The target is a TonB C-terminal domain-containing protein from Sphingomonadaceae: MITAILLAAQLAGASPMPMPPQDWSALHPLPYSRDPDDGANLSSFVRAEVKAGRCNAATPSPQGYVLKVDLAVLVGAGGQPKRVVPRAIACPSVEQYAAGLVSSMARGNIAPGVADIDTWYRTSLTFSWSA

The starting design is a 76-residue minibinder: QHEKLTEEEKEEILKAKRKQYYEIFKDLKKEVSKEEVIKQLGYHFEHLFYNILGDNITEEEKEKFKKEVYELLFNN

Modelled complex:
Amino acid sequence: MITAILLAAQLAGASPMPMPPQDWSALHPLPYSRDPDDGANLSSFVRAEVKAGRCNAATPSPQGYVLKVDLAVLVGAGGQPKRVVPRAIACPSVEQYAAGLVSSMARGNIAPGVADIDTWYRTSLTFSWSA
Amino acid sequence: QHEKLTEEEKEEILKAKRKQYYEIFKDLKKEVSKEEVIKQLGYHFEHLFYNILGDNITEEEKEKFKKEVYELLFNN
């Protein structure tokens, strides 16, 4: 019964949590206090998903391939991320991975004083690999 | 920040995610090291625990779930 309520909210597109605005161009960039670790090999999961045919969102580049994931981050009072929402690119596994990366990079790492009230910011991750 | 979940609702989410992670990683684990699989799973766990479940999951439950996923992937 209650599990069905959660699933029905997802199916109907309704959410009990705030959603980011449709237009992210007005959102300020998420202000990291320390530069995020670019992490060697962070792109390997994304490359594997594209190679397996589970994701068609990569585009060619002179160096190989690029895949960008845009994300909205809700930052609450106290400067902690409350919600990370990836923009859908028809690659659920890559979207989930990117959201987890941003959550990890942002926790305890948002510039002080920026979030007196719950505020949406934007950020992105760019994955790249050689052909 | 998330709606309070019943134990049944939480278990359905965890069951679904356990299956999903197995399906995602069953082939990848053949191509990269166990350490790399654990690292990449860590980011999926971060999304599940922080962005989906929030306060509905305890630290003890997180550790139990991670152990179950690792056993599913590496004891087969």
């Amino acid at each position: 019964m209650i599990t069905a309520i959660l699933l029905a909210a997802q199916l109907a597109g309704a959410s009990p949590m705030p959603m980011p605005p449709q237009d992210w161009s007005a959102l300020h960039p998420l202000p990291y206090s320390r530069d995020p670790d670019d992490g060697a090999n962070l792109s390997s999961f994304v490359r594997a998903e594209v190679k397996a045919g589970r994701c068609n969102a990569a585009t060619p580049s002179p160096q190989g391939y690029v895949l960008k994931v845009d994300l909205a981050v809700l930052v609450g009072a106290g400067g902690q991320p409350k919600r990370v929402v990836p923009r859908a690119i028809a690659c659920p596994s890559v979207e989930q991975y990117a959201a987890g990366l941003v959550s990890s990079m942002a926790r305890g790492n948002i510039a002080p004083g920026v979030a007196d009230i719950d505020t949406w910011y934007r950020t992105s991750l760019t994955f790249s690999w050689s052909a | 920040q998330h709606e309070k979940l019943t134990e049944e609702e939480k278990e359905e989410i965890l069951k679904a995610k356990r299956k999903q992670y197995y399906e995602i990683f069953k082939d990848l684990k053949k191509e990269v090291s166990k350490e790399e699989v654990i690292k990449q799973l860590g980011y999926h766990f971060e999304h599940l625990f922080y962005n989906i479940l929030g306060d509905n999951i305890t630290e003890e439950e997180k550790e139990k779930f991670k152990k179950e996923v690792y056993e599913l992937l590496f004891n087969n």

The site centres on two helical stretches of the target, one bearing Leu42 and Phe45, the other running from Ser93 to Ser104, with Arg107 just beyond. The binder's second helix lies across both, while its first helix reaches target Phe45 and Gln96. All structures and binding effects described here are computed, not measured.

## Mutant 1

Tyr43→Trp leaves predicted binding essentially unchanged. In the binder's second helix, Tyr43 rests against target Leu42, Tyr97, Gly100, Leu101 and Ser104. The larger indole keeps these contacts except Leu42, and binder Gln40 gains a hydrogen bond to the backbone of target Asn41. The starting design remains the current lead.

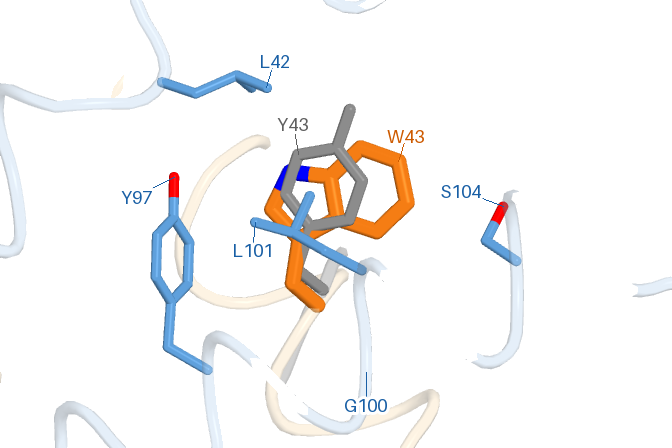
Tyr43→Trp beside target Leu42, Tyr97, Gly100, Leu101 and Ser104, with the old side chain gray, the new one orange and target residues blue. These views use one predicted model apiece and draw its polar contacts as dashes; the discussion ignores those that don't recur across predictions.

## Mutant 2

Phe25→Gln/Gln40→Pro ranks higher and becomes the current lead. In the first helix, Gln25 gives up most of the phenyl ring's contact with target Phe45. In the second, Pro40 still meets target Phe45 and Tyr97 but loses the hydrogen bond to Ser44. A new salt bridge between binder Asp27 and target Arg54 may offset these losses, though neither replacement can be credited alone.

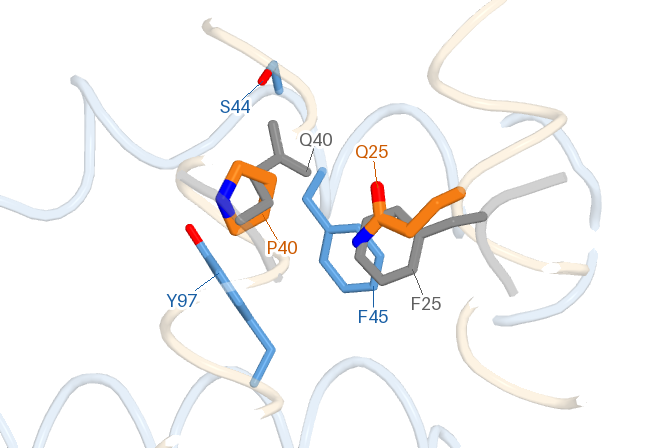
Gln40→Pro and Phe25→Gln with target Ser44, Phe45 and Tyr97.

## Mutant 3

Glu36→Tyr/Glu46→His ranks far lower, yields no reliable model of the complex, and is discarded. Binder Glu36 has no steady partner, whereas Glu46 lies against target Gly100, Ser103 and Ser104 and pairs with Arg107. A histidine ring may fit that spot poorly, but Tyr36 could also be responsible.

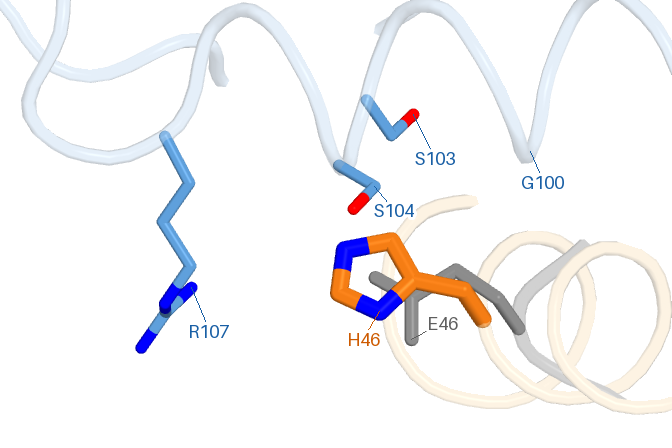
Glu46→His with target Gly100, Ser103, Ser104 and Arg107.

## Mutant 4

Glu3→Gln/Tyr50→Trp makes no appreciable difference to predicted binding. Gln3, in the binder's opening loop, picks up target Pro16. Where Tyr50 only grazes target Arg107, tryptophan spreads over Pro81, Lys82, Arg83, Val84 and Ser103. The wider contact brings no evident benefit, and neither replacement is kept.

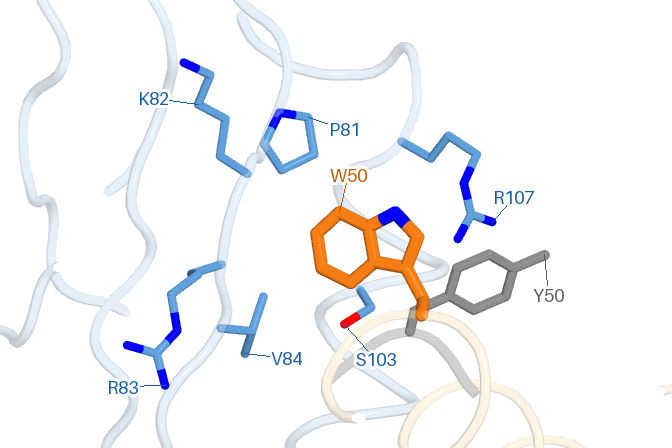
Tyr50→Trp with target Pro81, Lys82, Arg83, Val84, Ser103 and Arg107.

## Mutant 5

Gln1→Glu/Tyr43→Trp scores far below the current lead, which stands. No dependable binding arrangement emerges. Binder Gln1 only brushes target Met17 and Arg83, and Trp43 was tolerated in the starting design. The cause may be the added terminal charge or a poorer fit of tryptophan in this background; the contacts do not decide it.

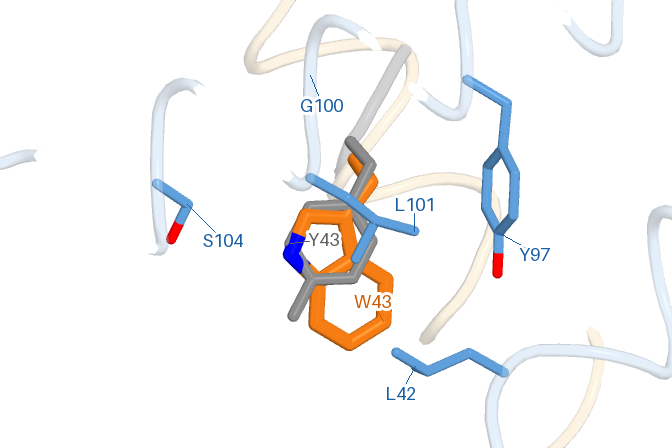
Tyr43→Trp with target Leu42, Tyr97, Gly100, Leu101 and Ser104.

## Mutant 6

With Glu31→Ala/Glu46→Asp, predicted binding is sharply reduced and the binder's placement becomes uncertain. Alanine cannot make the salt bridges from binder Glu31 to target Arg47 and Lys51. Aspartate keeps the charge at position 46 but has less reach toward target Ser103 and Ser104. Either loss could matter, and the pair is dropped.

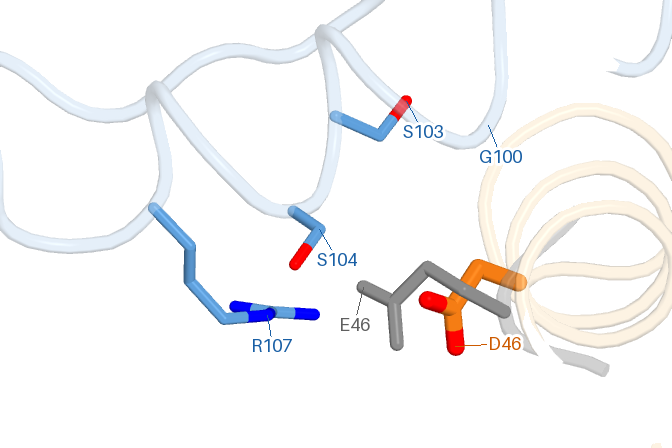
Glu46→Asp with target Gly100, Ser103, Ser104 and Arg107.

## Mutant 7

Lys17→Glu/Tyr50→Glu is predicted to bind more weakly and is set aside. Lys17, in the binder's first helix, donates a hydrogen bond to target Gln96; glutamate only skims that residue and Ile2. Glu50 trades a faint contact with target Arg107 for one with Lys82. New contacts from binder His44 to the target Ser93 backbone and from binder Asn51 to target Val84 apparently do not compensate.

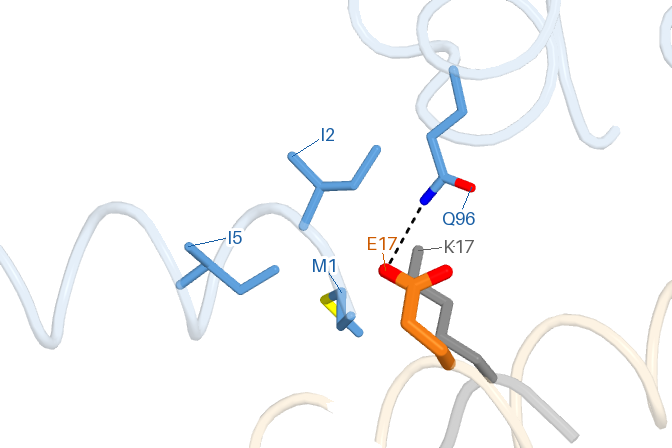
Lys17→Glu with target Met1, Ile2, Ile5 and Gln96.

## Mutant 8

His44→Phe improves predicted binding and gives a new lead. In the binder's second helix, His44 sits against target Phe45, Ser93 and Tyr97; phenylalanine keeps these neighbours and adds Gln96. Binder Asn51 also gains target Val84, while binder Glu31 loses its salt bridge to target Lys51. This single replacement accounts for the gain, probably because a nonpolar ring suits the aromatic surroundings better than a polar imidazole.

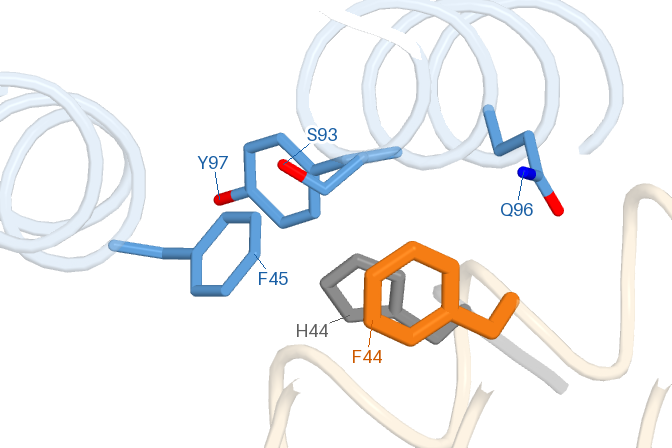
His44→Phe with target Phe45, Ser93, Gln96 and Tyr97.

## Mutant 9

The modelled interface improves with His2→Phe/His47→Asn, and both replacements are carried forward. Binder His2 hovers near target Pro16, Met17, Lys82 and Arg83, whereas phenylalanine settles on Met17, a natural partner for a nonpolar ring. In the second helix, the smaller Asn47 keeps target Ala99 but releases Gln96. Their separate contributions are unknown.

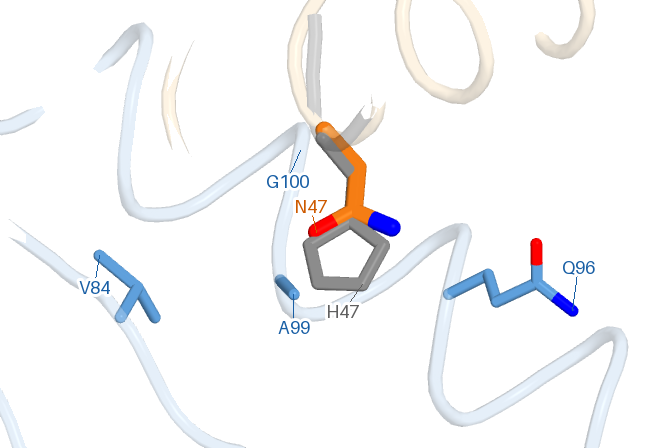
His47→Asn with target Val84, Gln96, Ala99 and Gly100.

## Mutant 10

Tyr21→Trp/Asp27→Tyr ranks lower, so the current lead is retained. Both positions lie in the binder's first helix. Trp21 loses the tyrosine's marginal contact with target Gln96, and Tyr27 exchanges the salt bridge to target Arg54 for contact with Ala52. The added bulk seems to buy little, even with binder Glu31 again pairing with target Lys51.

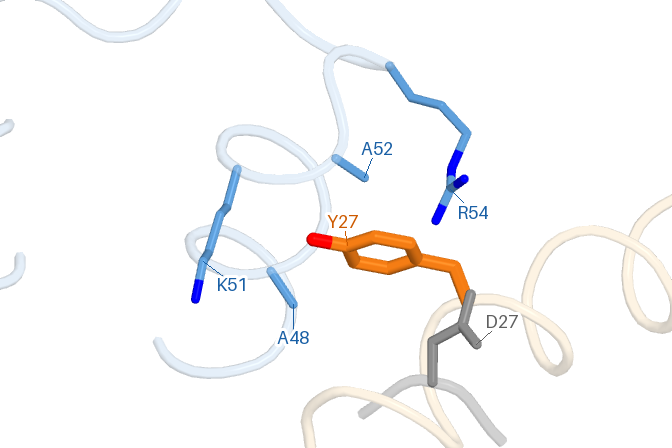
Asp27→Tyr with target Ala48, Lys51, Ala52 and Arg54.

## Mutant 11

Gln25→Phe/Pro40→Asp scores above the current lead and replaces it. Binder Gln25 has no steady partner, and the restored phenylalanine returns to target Phe45. Asp40 keeps proline's contacts with target Phe45 and Tyr97 and adds a hydrogen bond to Tyr97. Binder Tyr43 regains target Leu42, although the salt bridge from binder Asp27 to target Arg54 disappears. Fuller coverage of this aromatic patch may explain the joint gain.

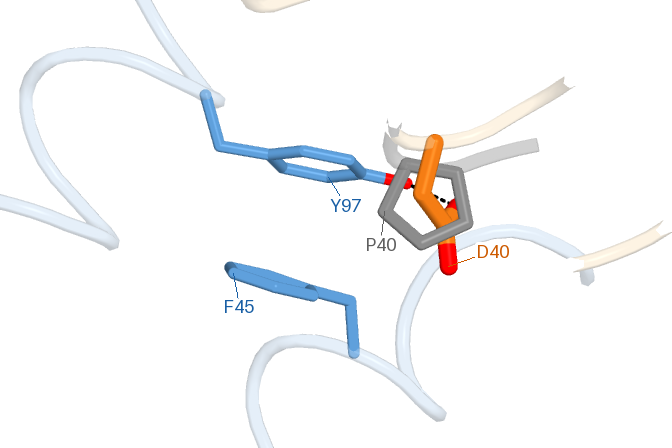
Pro40→Asp with target Phe45 and Tyr97.

## Mutant 12

Phe25→Val/Glu46→Asp reduces predicted binding and is not adopted. Valine falls short of target Phe45, which also loses binder Leu28 and Asp40. Asp46 keeps target Gly100 and the Arg107 salt bridge, but loses Ser104 and Ser103, to which glutamate hydrogen-bonds in the current lead. Binder Asn47 gains target Gln96. Preserving charge evidently cannot rescue this pair of shorter side chains.

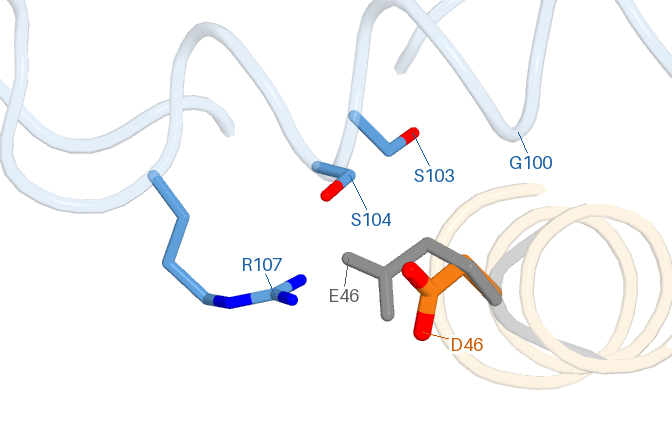
Glu46→Asp with target Gly100, Ser103, Ser104 and Arg107.

## Mutant 13

Predicted binding is unchanged by Glu3→Asp. Both acids touch target Pro16 from the binder's opening loop, so side-chain length appears to matter little at this edge of the interface. Glu3 stays.

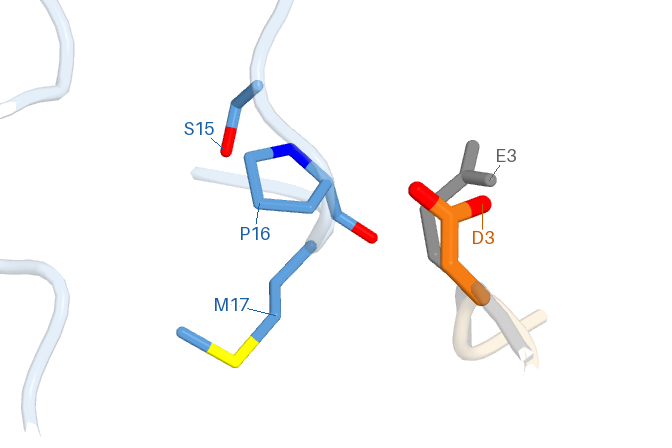
Glu3→Asp with target Ser15, Pro16 and Met17.

## Mutant 14

The modelled interface deteriorates greatly with Leu5→Val/Phe44→Tyr, and the pair is rejected. Neither residue at binder position 5 steadily touches the target. Tyr44 keeps the ring's contacts with target Phe45, Ser93, Gln96 and Tyr97 and hydrogen-bonds to the Ser93 backbone, while binder Ile24 loses contact with that serine. Accommodating the hydroxyl may disturb the fit, but the contacts hardly explain so large a fall.

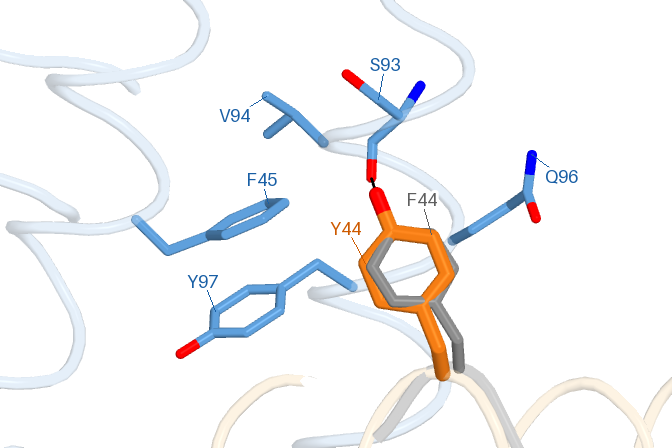
Phe44→Tyr with target Phe45, Ser93, Val94, Gln96 and Tyr97.

## Mutant 15

Lys39→Gln/Glu46→Leu ranks level with the current lead, which is kept. Binder Gln39 gives up lysine's fleeting contacts with target Asn41 and Leu42. Leu46 holds only target Ser104, without Gly100, the Ser103 hydrogen bond or the Arg107 salt bridge. Negative charge is therefore dispensable at position 46 in this mutant, perhaps because leucine costs less to remove from water.

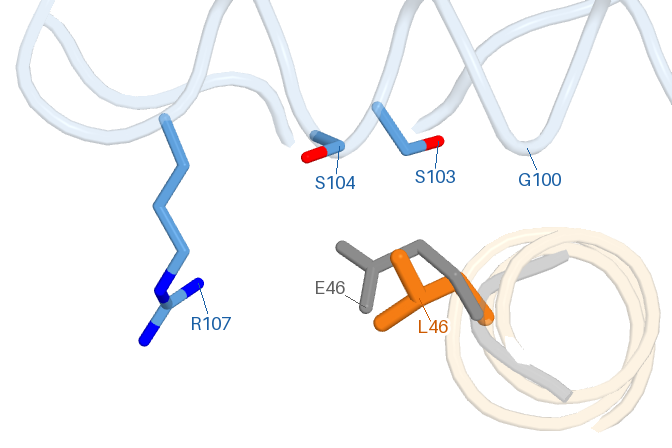
Glu46→Leu with target Gly100, Ser103, Ser104 and Arg107.

## Mutant 16

Ile13→Pro/Glu46→Tyr is predicted to bind more weakly and goes no further. The binder shifts on the target: Pro13 meets target Ala4 and Leu7 where isoleucine had no steady partner, and binder Ile52 reaches target Leu11. Tyr46 covers target Gly100 and Ser104 but lacks glutamate's bonds to Ser103 and Arg107. Proline may distort the first helix, or the ring may be too bulky.

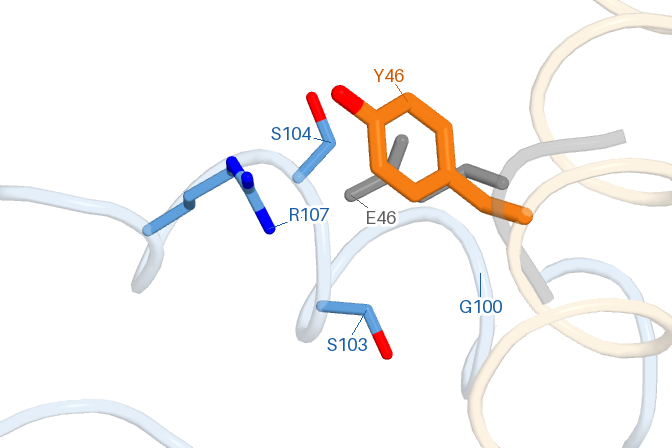
Glu46→Tyr with target Gly100, Ser103, Ser104 and Arg107.

## Mutant 17

Ile52→Leu has no clear effect on predicted binding. Either isomer at this position in the binder's second helix only grazes target Met17, so moving the branch point changes little. Ile52 is retained.

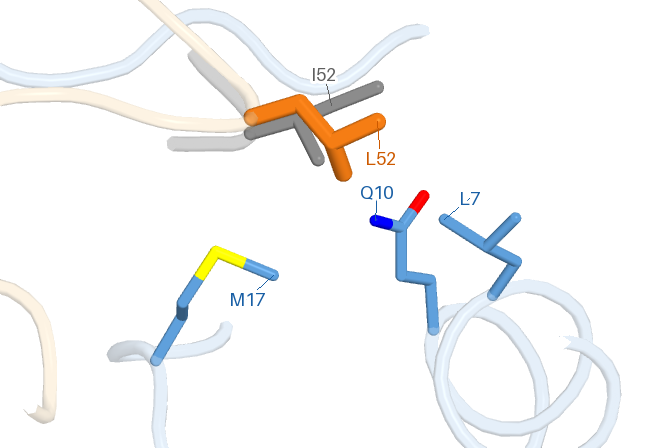
Ile52→Leu with target Leu7, Gln10 and Met17.

## Mutant 18

Asp40→Ile scores about the same as the current lead, and Asp40 stays. Isoleucine still lies against target Phe45 and Tyr97 but cannot hydrogen-bond to the latter. Binder Phe25 also loses target Phe45, and binder Tyr43 loses target Leu42. A greasier side chain may compensate; none of the lost interactions appears indispensable.

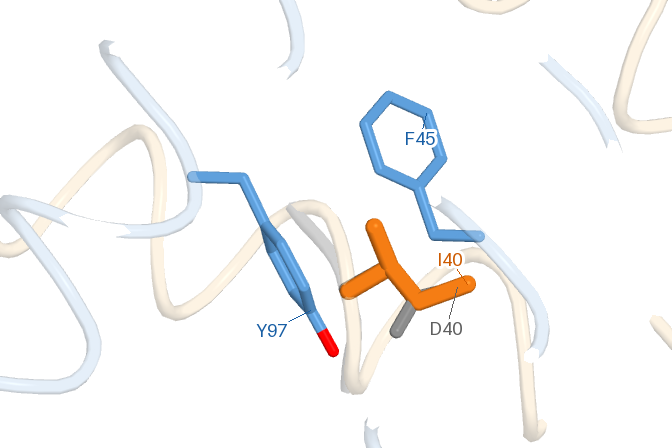
Asp40→Ile with target Phe45 and Tyr97.

## Mutant 19

Lys39→Arg/Phe44→Tyr ranks lower and is not taken forward. Binder Arg39 turns lysine's faint contacts with target Asn41 and Leu42 into firm ones and hydrogen-bonds to the Asn41 backbone. Tyr44 again keeps the ring's neighbours and bonds to the target Ser93 backbone. Two different mutants carrying Tyr44 fall behind, which casts suspicion on the hydroxyl, although it is never tested alone.

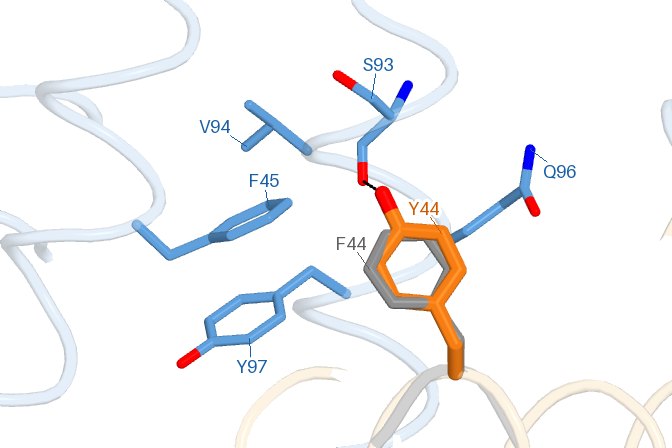
Phe44→Tyr with target Phe45, Ser93, Val94, Gln96 and Tyr97.

## The final design

The best design is mutant 11, which carries His2→Phe/Gln40→Asp/His44→Phe/His47→Asn relative to the start: QFEKLTEEEKEEILKAKRKQYYEIFKDLKKEVSKEEVIKDLGYFFENLFYNILGDNITEEEKEKFKKEVYELLFNN

It ranks far above the starting design, and its interface is modelled with confidence. In the final model, binder Phe2 rests on target Arg83, and binder Asn51 forms hydrogen bonds involving target Arg83 and the Val84 backbone.

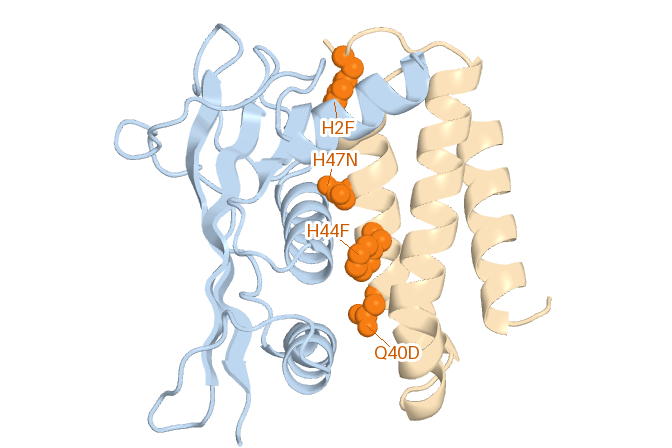
The whole final complex, with the target pale blue, the binder pale orange and side chains that differ from the start as orange spheres.

## What the target wants

The predictions favor nonpolar coverage of target Phe45 and Tyr97. Phenylalanine at binder position 44 is the best-supported choice, flanked by Ile24, Phe25 and Leu28, with Tyr43 lying over target Gly100 and Leu101. Position 40 touches the same patch and accepts either aspartate or isoleucine.

At binder position 46, the predictions favor a medium-sized side chain that reaches target Ser104: glutamate, which also engages Ser103 and Arg107, or possibly leucine. Lys17 supplies a hydrogen bond to target Gln96, and Phe2 and Asn47 are favored as a pair. Binder positions 3 and 52 tolerate conservative changes.

The predictions argue against tyrosine at binder position 44, against aspartate, histidine or tyrosine at 46, and against proline at 13, though each is seen only alongside another replacement. Extra contacts or hydrogen bonds do not by themselves ensure tighter predicted binding.